# Fitting a nanobody to a Bacillota CobW C-terminal domain

How do you grip a β-sheet surface that mixes aromatic rings with small polar side chains and has an acidic loop beside it? The rings invite nonpolar packing, but any polar group buried along the way needs a hydrogen-bond partner to replace water. That is the problem on this CobW C-terminal domain-containing protein from Bacillota, possibly one domain of a longer chain. All structures and binding changes here are computed predictions, not observations.

Target: MHEAAVSRTVELRPPHPLSAGELEGIVSRLLLRLAEGLSIKGVVPGHIKAFVAEGEPYAAFSCTKPGKVVTRASKDWSGSVFLKPSLSLNVVVFGPAKDEVENLVEKCLVDLPQ

Starting nanobody: QVQLVESGGGLVQAGGSLRLSCAVSGRIPSSRGMGWFRQAPGKEREFVATIMLALGETLYADSVKGRFTISRDTAKNMVFLQMNSLKIEDTALYYCAVLKFLQWVLEYKESDVLYWGQGTQVTVSS

This is the structural model for those sequences.
């Protein structure tokens, strides 16, 4: 059984400032796409996590099965506006080859506002 | 401007313990990480331990897992490294660091560091 671990950090550059809800939507869609591409028998064999921040406000996102993203955010997250938030993605899965995971991650990241 | 001041280094016999402290002057966003690196004589500076300030998650170099514990006191604006079961190969100059990147990285390198302290010497004798 082989572990594939992929991490990427990107700075998002949306064309307009994002509300917390808009940013949550972007990140949740990213994780759900990854989960769908990496799931086996309805579960992710590992974890898919993201940490998003700009200064003090932050949110941590995780997805271990398709269709469900769990979010934990700082108290000031929901009232914040995001100009150039940083997104750090971590994918650790057992089964798929590392280059398969890397290719899927790069494909999903291309669609983010950068 | 952020300043980091390490203390707690010294001479200790193998098998002993030390606790390093890092006093932080200035404000570090809770979205960042802090950690410890070390440099043994004639070697490159290497990652030892980090703690993510927001969620408290920690990461350790394999060589120190189970022996070292990183922790934080938010009220005192301090980060600590508890070093137990010290070995001669733990002898090094230990640096406190603030990281550029967010907490979900697999391994930290010198290039990931935003601010360095000046270091505190730990010497482990037989």

Numbering runs sequentially along each chain, not by an antibody scheme. Initially, the binder's CDR1 meets the target loop at Gly55 and Glu56, CDR2 rests on target Phe51 and Tyr58, and CDR3 lies across the strands. Swaps are always in the binder, and each round is compared with the parent sequence, meaning the best design so far.

## Round 1: P29Q and W104L

Pro29 rests on target Gly55. Trp104 covers target Lys49, Ala50, Phe51 and Ala60, with a backbone hydrogen bond to Ser88. The pair probably impairs binding and is dropped. No reliable complex emerges. Leucine may be too small for the indole's patch, though losing proline could also matter.

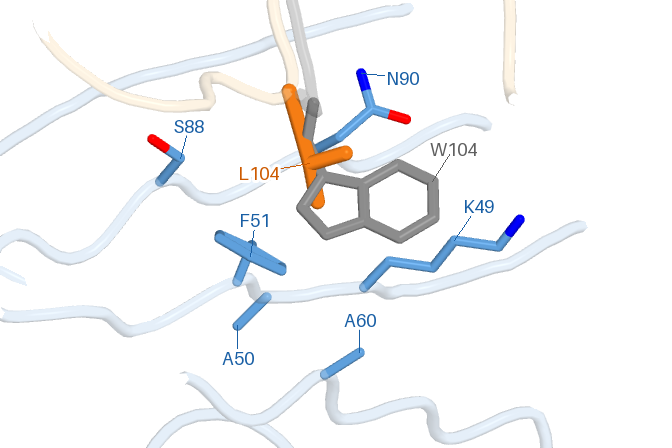
W104L near target Lys49, Phe51 and Ala60, with the old side chain gray, the new one orange and the target blue. Here and below, any dashes link polar atoms that lie close in one sampled model; some don't hold up in repeat predictions, and the text doesn't count them.

## Round 2: I28Y, S30T and L55I

Ile28 grazes target Glu56, Ser30 hydrogen-bonds to it, and Leu55 lies against target Phe51 and Tyr58. Relative to the parent sequence, these swaps sharply lower predicted affinity. The placement is uncertain, so crowding by the new ring or the two β-branched residues is only a guess.

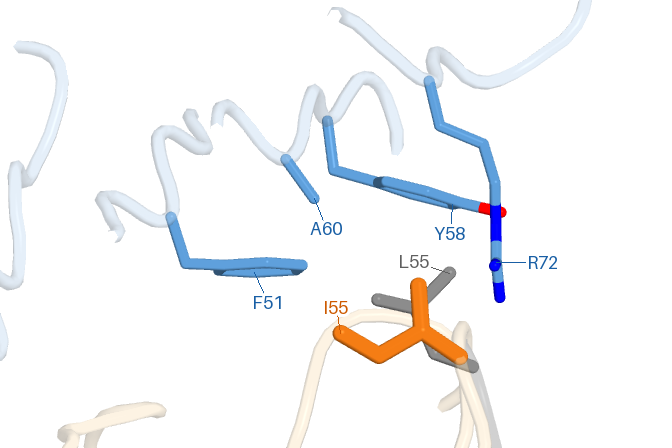
L55I beside target Phe51 and Tyr58.

## Round 3: S30D and Q103P

Ser30 bonds to target Glu56, and Gln103 leans on target Phe51. The pair likely makes a tighter binder and is carried forward.

Asp30 gives up the hydrogen bond and only brushes target Tyr58. Pro103 touches target Phe51 and Ser88, while binder Phe101 gains Phe51. Proline may stiffen CDR3 usefully, but its share is not isolated.

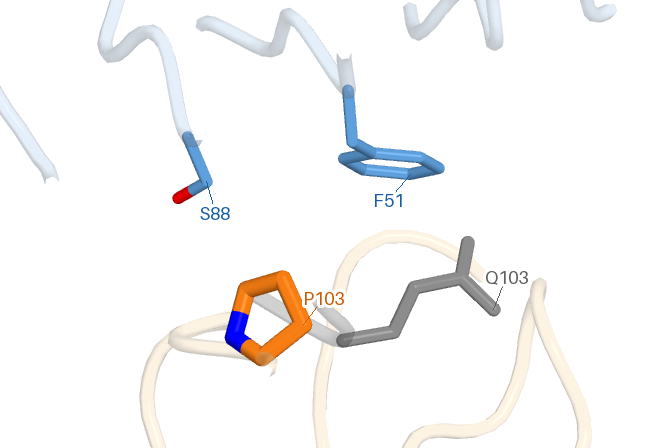
Q103P beside target Phe51 and Ser88.

## Round 4: R32F and F101W

Arg32 skims target Gly55, and Phe101 sits on target Phe51. When both swaps are introduced, the modelled complex is much weaker. It has no dependable geometry, and the extra aromatic bulk may simply not fit.

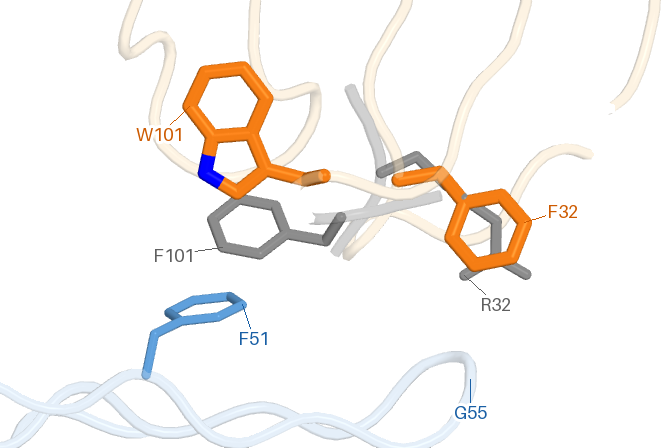
F101W and R32F near target Phe51 and Gly55.

## Round 5: L106T

Leu106 currently has no lasting target contact. The predicted interaction is essentially undisturbed by the swap, and the parent sequence stays. Threonine makes no steady contact either, which probably explains the indifference.

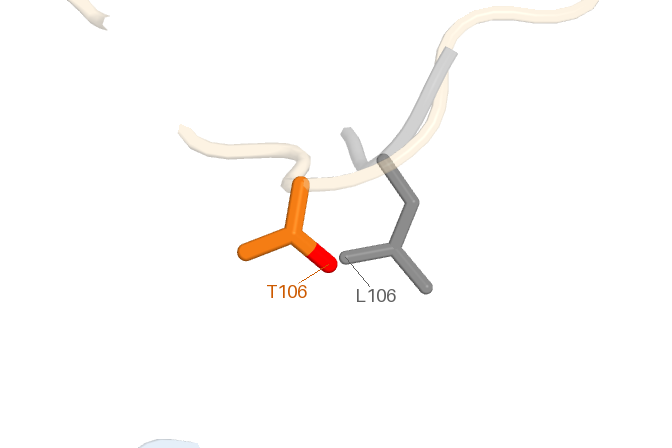
L106T, with no target residue close enough to draw.

## Round 6: S31Y

Ser31 hydrogen-bonds to the backbone of target Gly55 and touches Tyr58. S31Y probably impairs binding. Tyrosine reaches target Phe51, Gly55 and Glu56 but loses the hydrogen bond, suggesting that extra packing cannot replace a well-placed small hydroxyl.

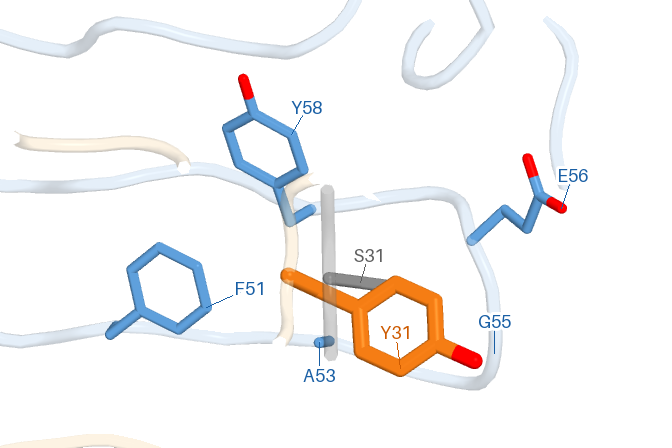
S31Y among target Phe51, Gly55, Glu56 and Tyr58.

## Round 7: S31N and P103L

Ser31 holds the target's Gly55 backbone, and Pro103 contacts target Phe51 and Ser88. Against the parent baseline, the pair greatly lowers computed affinity. No trustworthy arrangement appears. Either displacing the hydrogen bond or freeing the CDR3 backbone could be responsible.

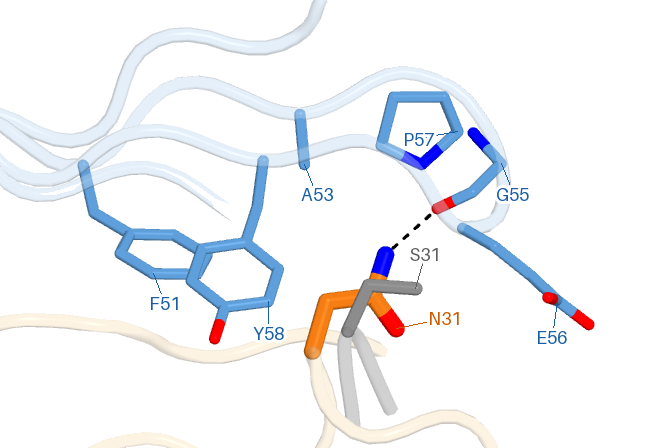
S31N near target Gly55, Glu56 and Tyr58.

## Round 8: R32Y, F101Y and L102N

Arg32 lightly touches target Gly55, Phe101 meets target Phe51, and Leu102 meets target Thr9. The trio likely makes a far looser binder. With the docking unresolved, I can only suspect that polar groups suit those two nonpolar contacts poorly.

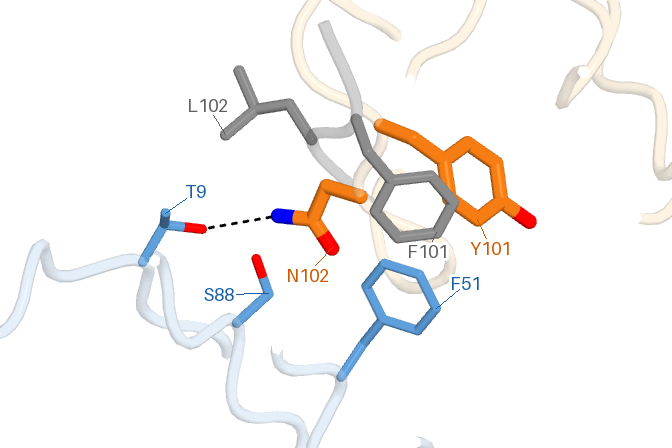
F101Y and L102N near target Thr9, Phe51 and Ser88.

## Round 9: D30S, S31T and L102G

Asp30 brushes target Tyr58, Ser31 bonds to target Gly55, and Leu102 rests on target Thr9. With these swaps the predicted complex is tighter, and all three enter the parent sequence.

Ser30 hydrogen-bonds to target Glu56 through both side chain and backbone. Thr31 keeps the Gly55 bond and packs against target Phe51, Ala53, Glu56 and Tyr58. Gly102 hardly touches anything, but binder Phe101 moves from Phe51 to Thr9, and Trp104 gains a backbone bond to target Asn90. Removing an acid near Glu56, adding a methyl and making room in CDR3 could each contribute.

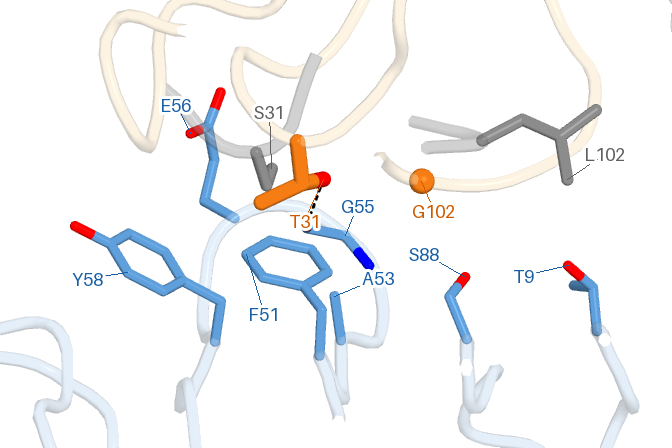
S31T and L102G near target Thr9, Phe51, Gly55 and Tyr58.

## Round 10: L55Q

Binder Leu55 packs against target Phe51. Due to L55Q, the predicted interaction is strongly reinforced, and the swap is kept.

Gln55 itself has no steady contact, and binder Met52 and Ala54 let go of the target's aromatics. Meanwhile, binder Lys100 gains a salt bridge to target Glu11 and a backbone bond to Ser86, and Phe101 reaches target Val10. My inference is that a polar residue, comfortable in water, releases CDR2 and lets CDR3 seat better.

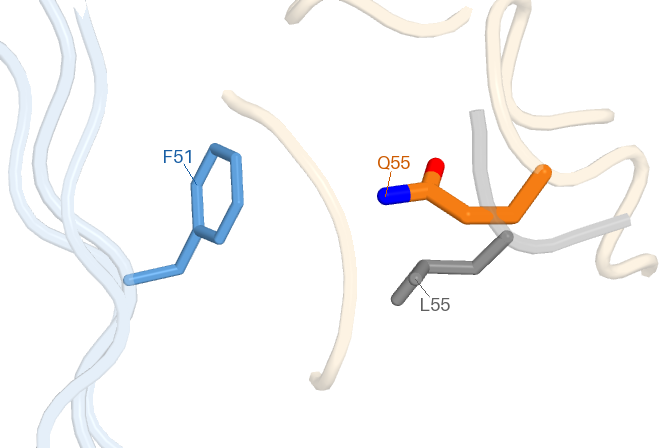
L55Q near target Phe51, with the old binder overlaid on the new pose.

## Round 11: R32K, G56D and P103Q

Binder Arg32 and Gly56 make no lasting contact, while Pro103 rests on target Phe51. Together the swaps probably impair binding severely. No credible complex forms. Only position 103 was in steady contact, but the others could affect loop shape.

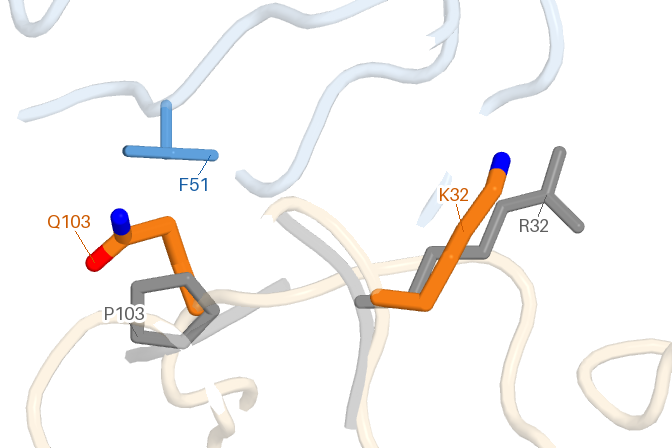
P103Q and R32K near target Phe51, overlaid on the parent's pose.

## Round 12: P103Q

Here only Pro103, on target Phe51, changes. Compared with the parent sequence, P103Q greatly lowers expected affinity. The binder no longer settles reliably, so this background seems to depend on proline's restricted backbone or its compact ring.

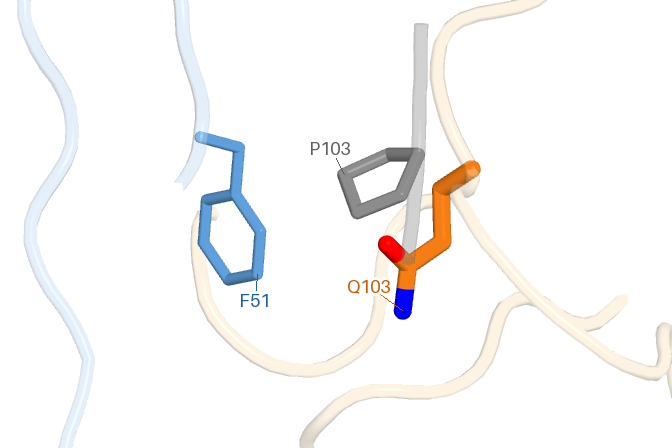
P103Q beside target Phe51.

## Round 13: T31V and L106M

Thr31 bonds to target Gly55 amid its packing partners. Leu106 now lies along target Ala5, Val6 and Ser7, with a backbone bond to Ser7. The pair likely makes a much looser binder, with no convincing placement. Valine has threonine's shape without its hydroxyl, which fits a need for that bond, but methionine may share the blame.

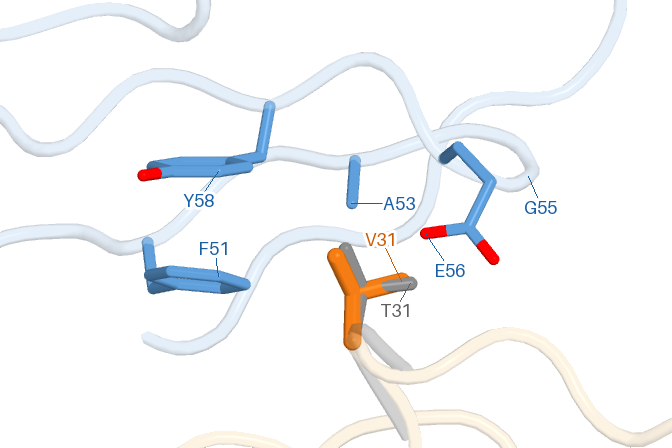
T31V near target Phe51, Gly55 and Tyr58, overlaid on the parent's pose.

## Round 14: R32K and Q55L

Neither Arg32 nor Gln55 steadily touches the target. When both are replaced, the computed complex is much weaker. Lys32 stays uninvolved, while Leu55 returns to target Phe51 and Tyr58. Binder Lys100 loses its Glu11 and Ser86 bonds, supporting the idea that CDR2 packing competes with CDR3 seating.

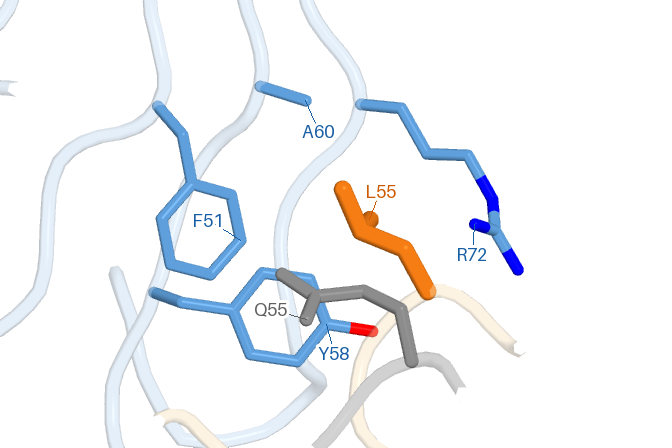
Q55L near target Phe51 and Tyr58, with the old binder overlaid on the new pose.

## Round 15: Q55L, P103Q and L106T

Gln55 is free, Pro103 touches target Phe51, and Leu106 follows target Ala5 to Ser7. These swaps undermine the predicted interaction.

The binder shifts: Leu55 takes Phe51, Gln103 hydrogen-bonds to target Thr9, and Thr106 loses contact. Binder Ser30 also loses its Glu56 bonds. The new contacts apparently do not repay the old ones.

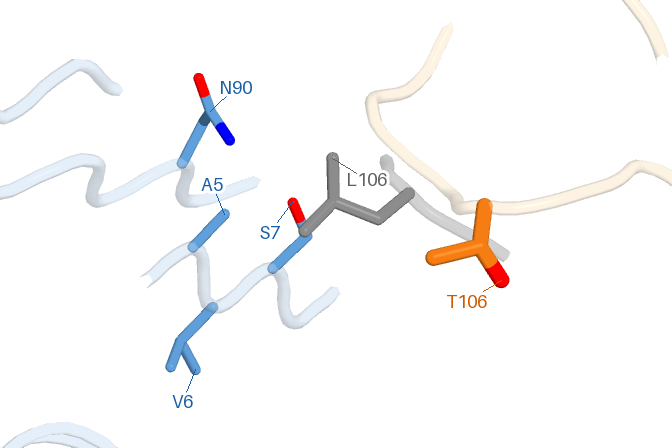
L106T near target Ala5, Val6 and Ser7.

## Round 16: Q55L, G56D and P103Q

Binder Gln55 and Gly56 lack steady partners, and Pro103 lies on target Phe51. This combination probably impairs binding.

Leu55 packs on target Phe51 and Ala60, Asp56 stays unengaged, and Gln103 bonds to target Thr9. Ser30 again releases Glu56. Gln103 seems to find a place when Leu55 accompanies it, though at a cost to CDR1.

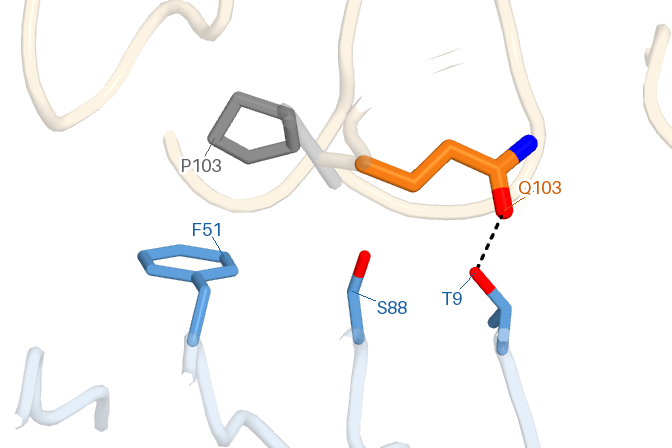
P103Q near target Thr9, Phe51 and Ser88.

## Round 17: P103Q and K109R

Pro103 contacts target Phe51, whereas Lys109 has no steady partner. From the parent baseline, the pair steeply lowers modelled affinity. The geometry is again unreliable, and arginine shows no sign of offsetting the lost proline.

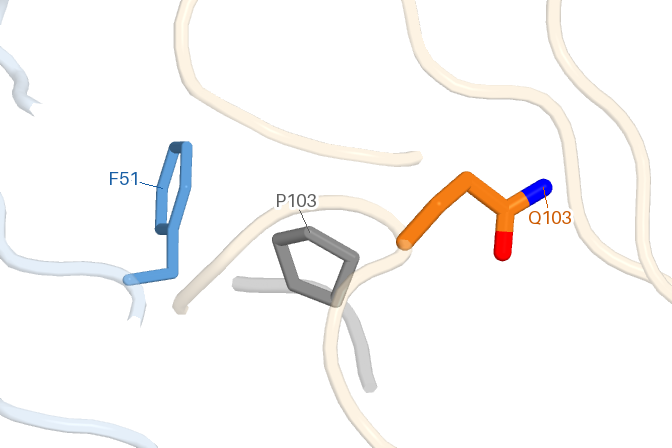
P103Q next to target Phe51.

## Round 18: K100R and P103F

Lys100 bonds to target Glu11 and Ser86, and Pro103 meets target Phe51. These swaps likely make a far looser binder, without a well-defined complex. Arginine keeps the charge but changes its geometry, and phenylalanine adds bulk while freeing the backbone. Either could disrupt CDR3.

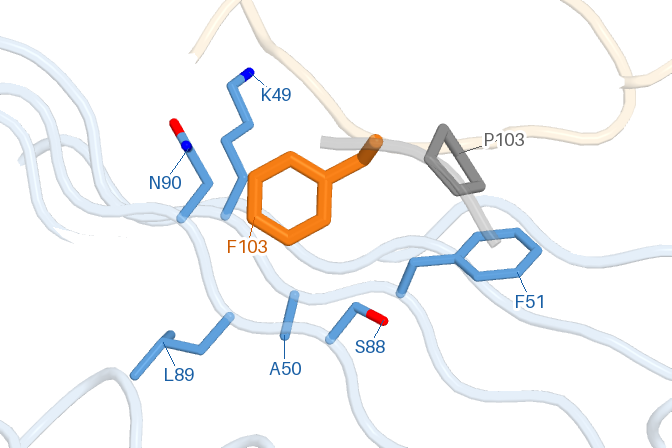
K100R's companion swap, P103F, near target Lys49, Phe51 and Ser88.

## Round 19: R32K and P103Q

Arg32 has no stable contact, and Pro103 sits on target Phe51. When the pair is introduced, the predicted complex is much weaker. No placement is dependable, much as with P103Q alone, so Lys32 need not be the cause.

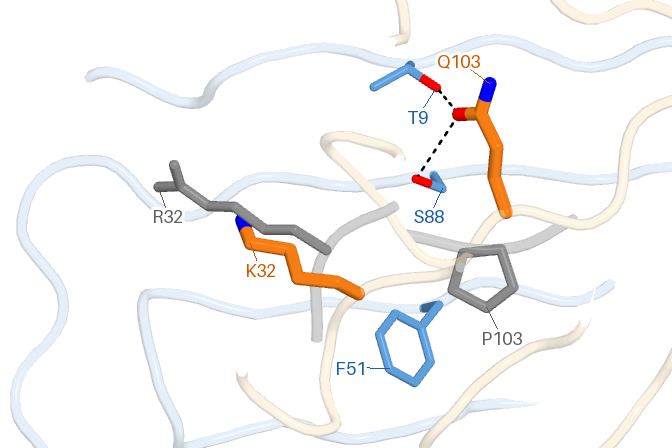
P103Q and R32K near target Thr9, Phe51 and Ser88.

## What this target wants from a binder

The best design is the one from round 10, carrying S31T, L55Q, L102G and Q103P. It is predicted to bind far better than the start, with a confidently modelled interface.

Final nanobody: QVQLVESGGGLVQAGGSLRLSCAVSGRIPSTRGMGWFRQAPGKEREFVATIMLAQGETLYADSVKGRFTISRDTAKNMVFLQMNSLKIEDTALYYCAVLKFGPWVLEYKESDVLYWGQGTQVTVSS

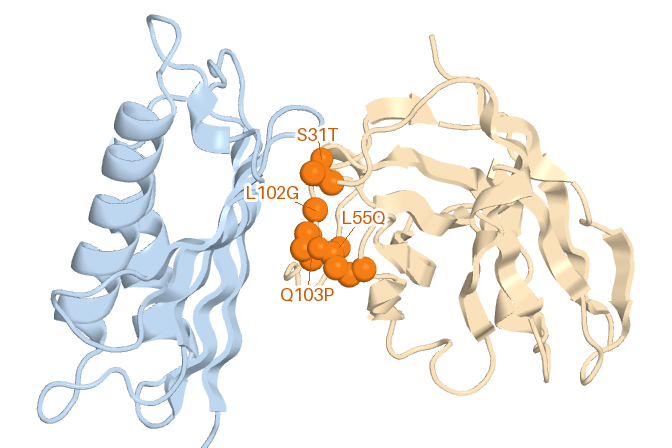
The final complex, with the target pale blue, the binder pale orange and side chains differing from the start as orange spheres.

At the target's Gly55–Glu56 loop, the predictions favor a positive charge at binder position 27 and small hydroxyl side chains at 30 and 31. Thr31 supplies both a hydrogen bond and packing.

On the strands, they favor binder Lys100 opposite target Glu11, Phe101 across target Thr9 to Glu11, and Pro103 and Trp104 around target Phe51. Leu106 follows target Ala5 to Ser7, and Gly102 may provide room. Several of these were changed only in combination, so their individual importance is less certain.

The predictions argue against a bulky ring at binder position 31, replacing Pro103, and restoring leucine at 55. That position does better with glutamine and no steady contact, apparently because it leaves CDR3 free to engage the sheet.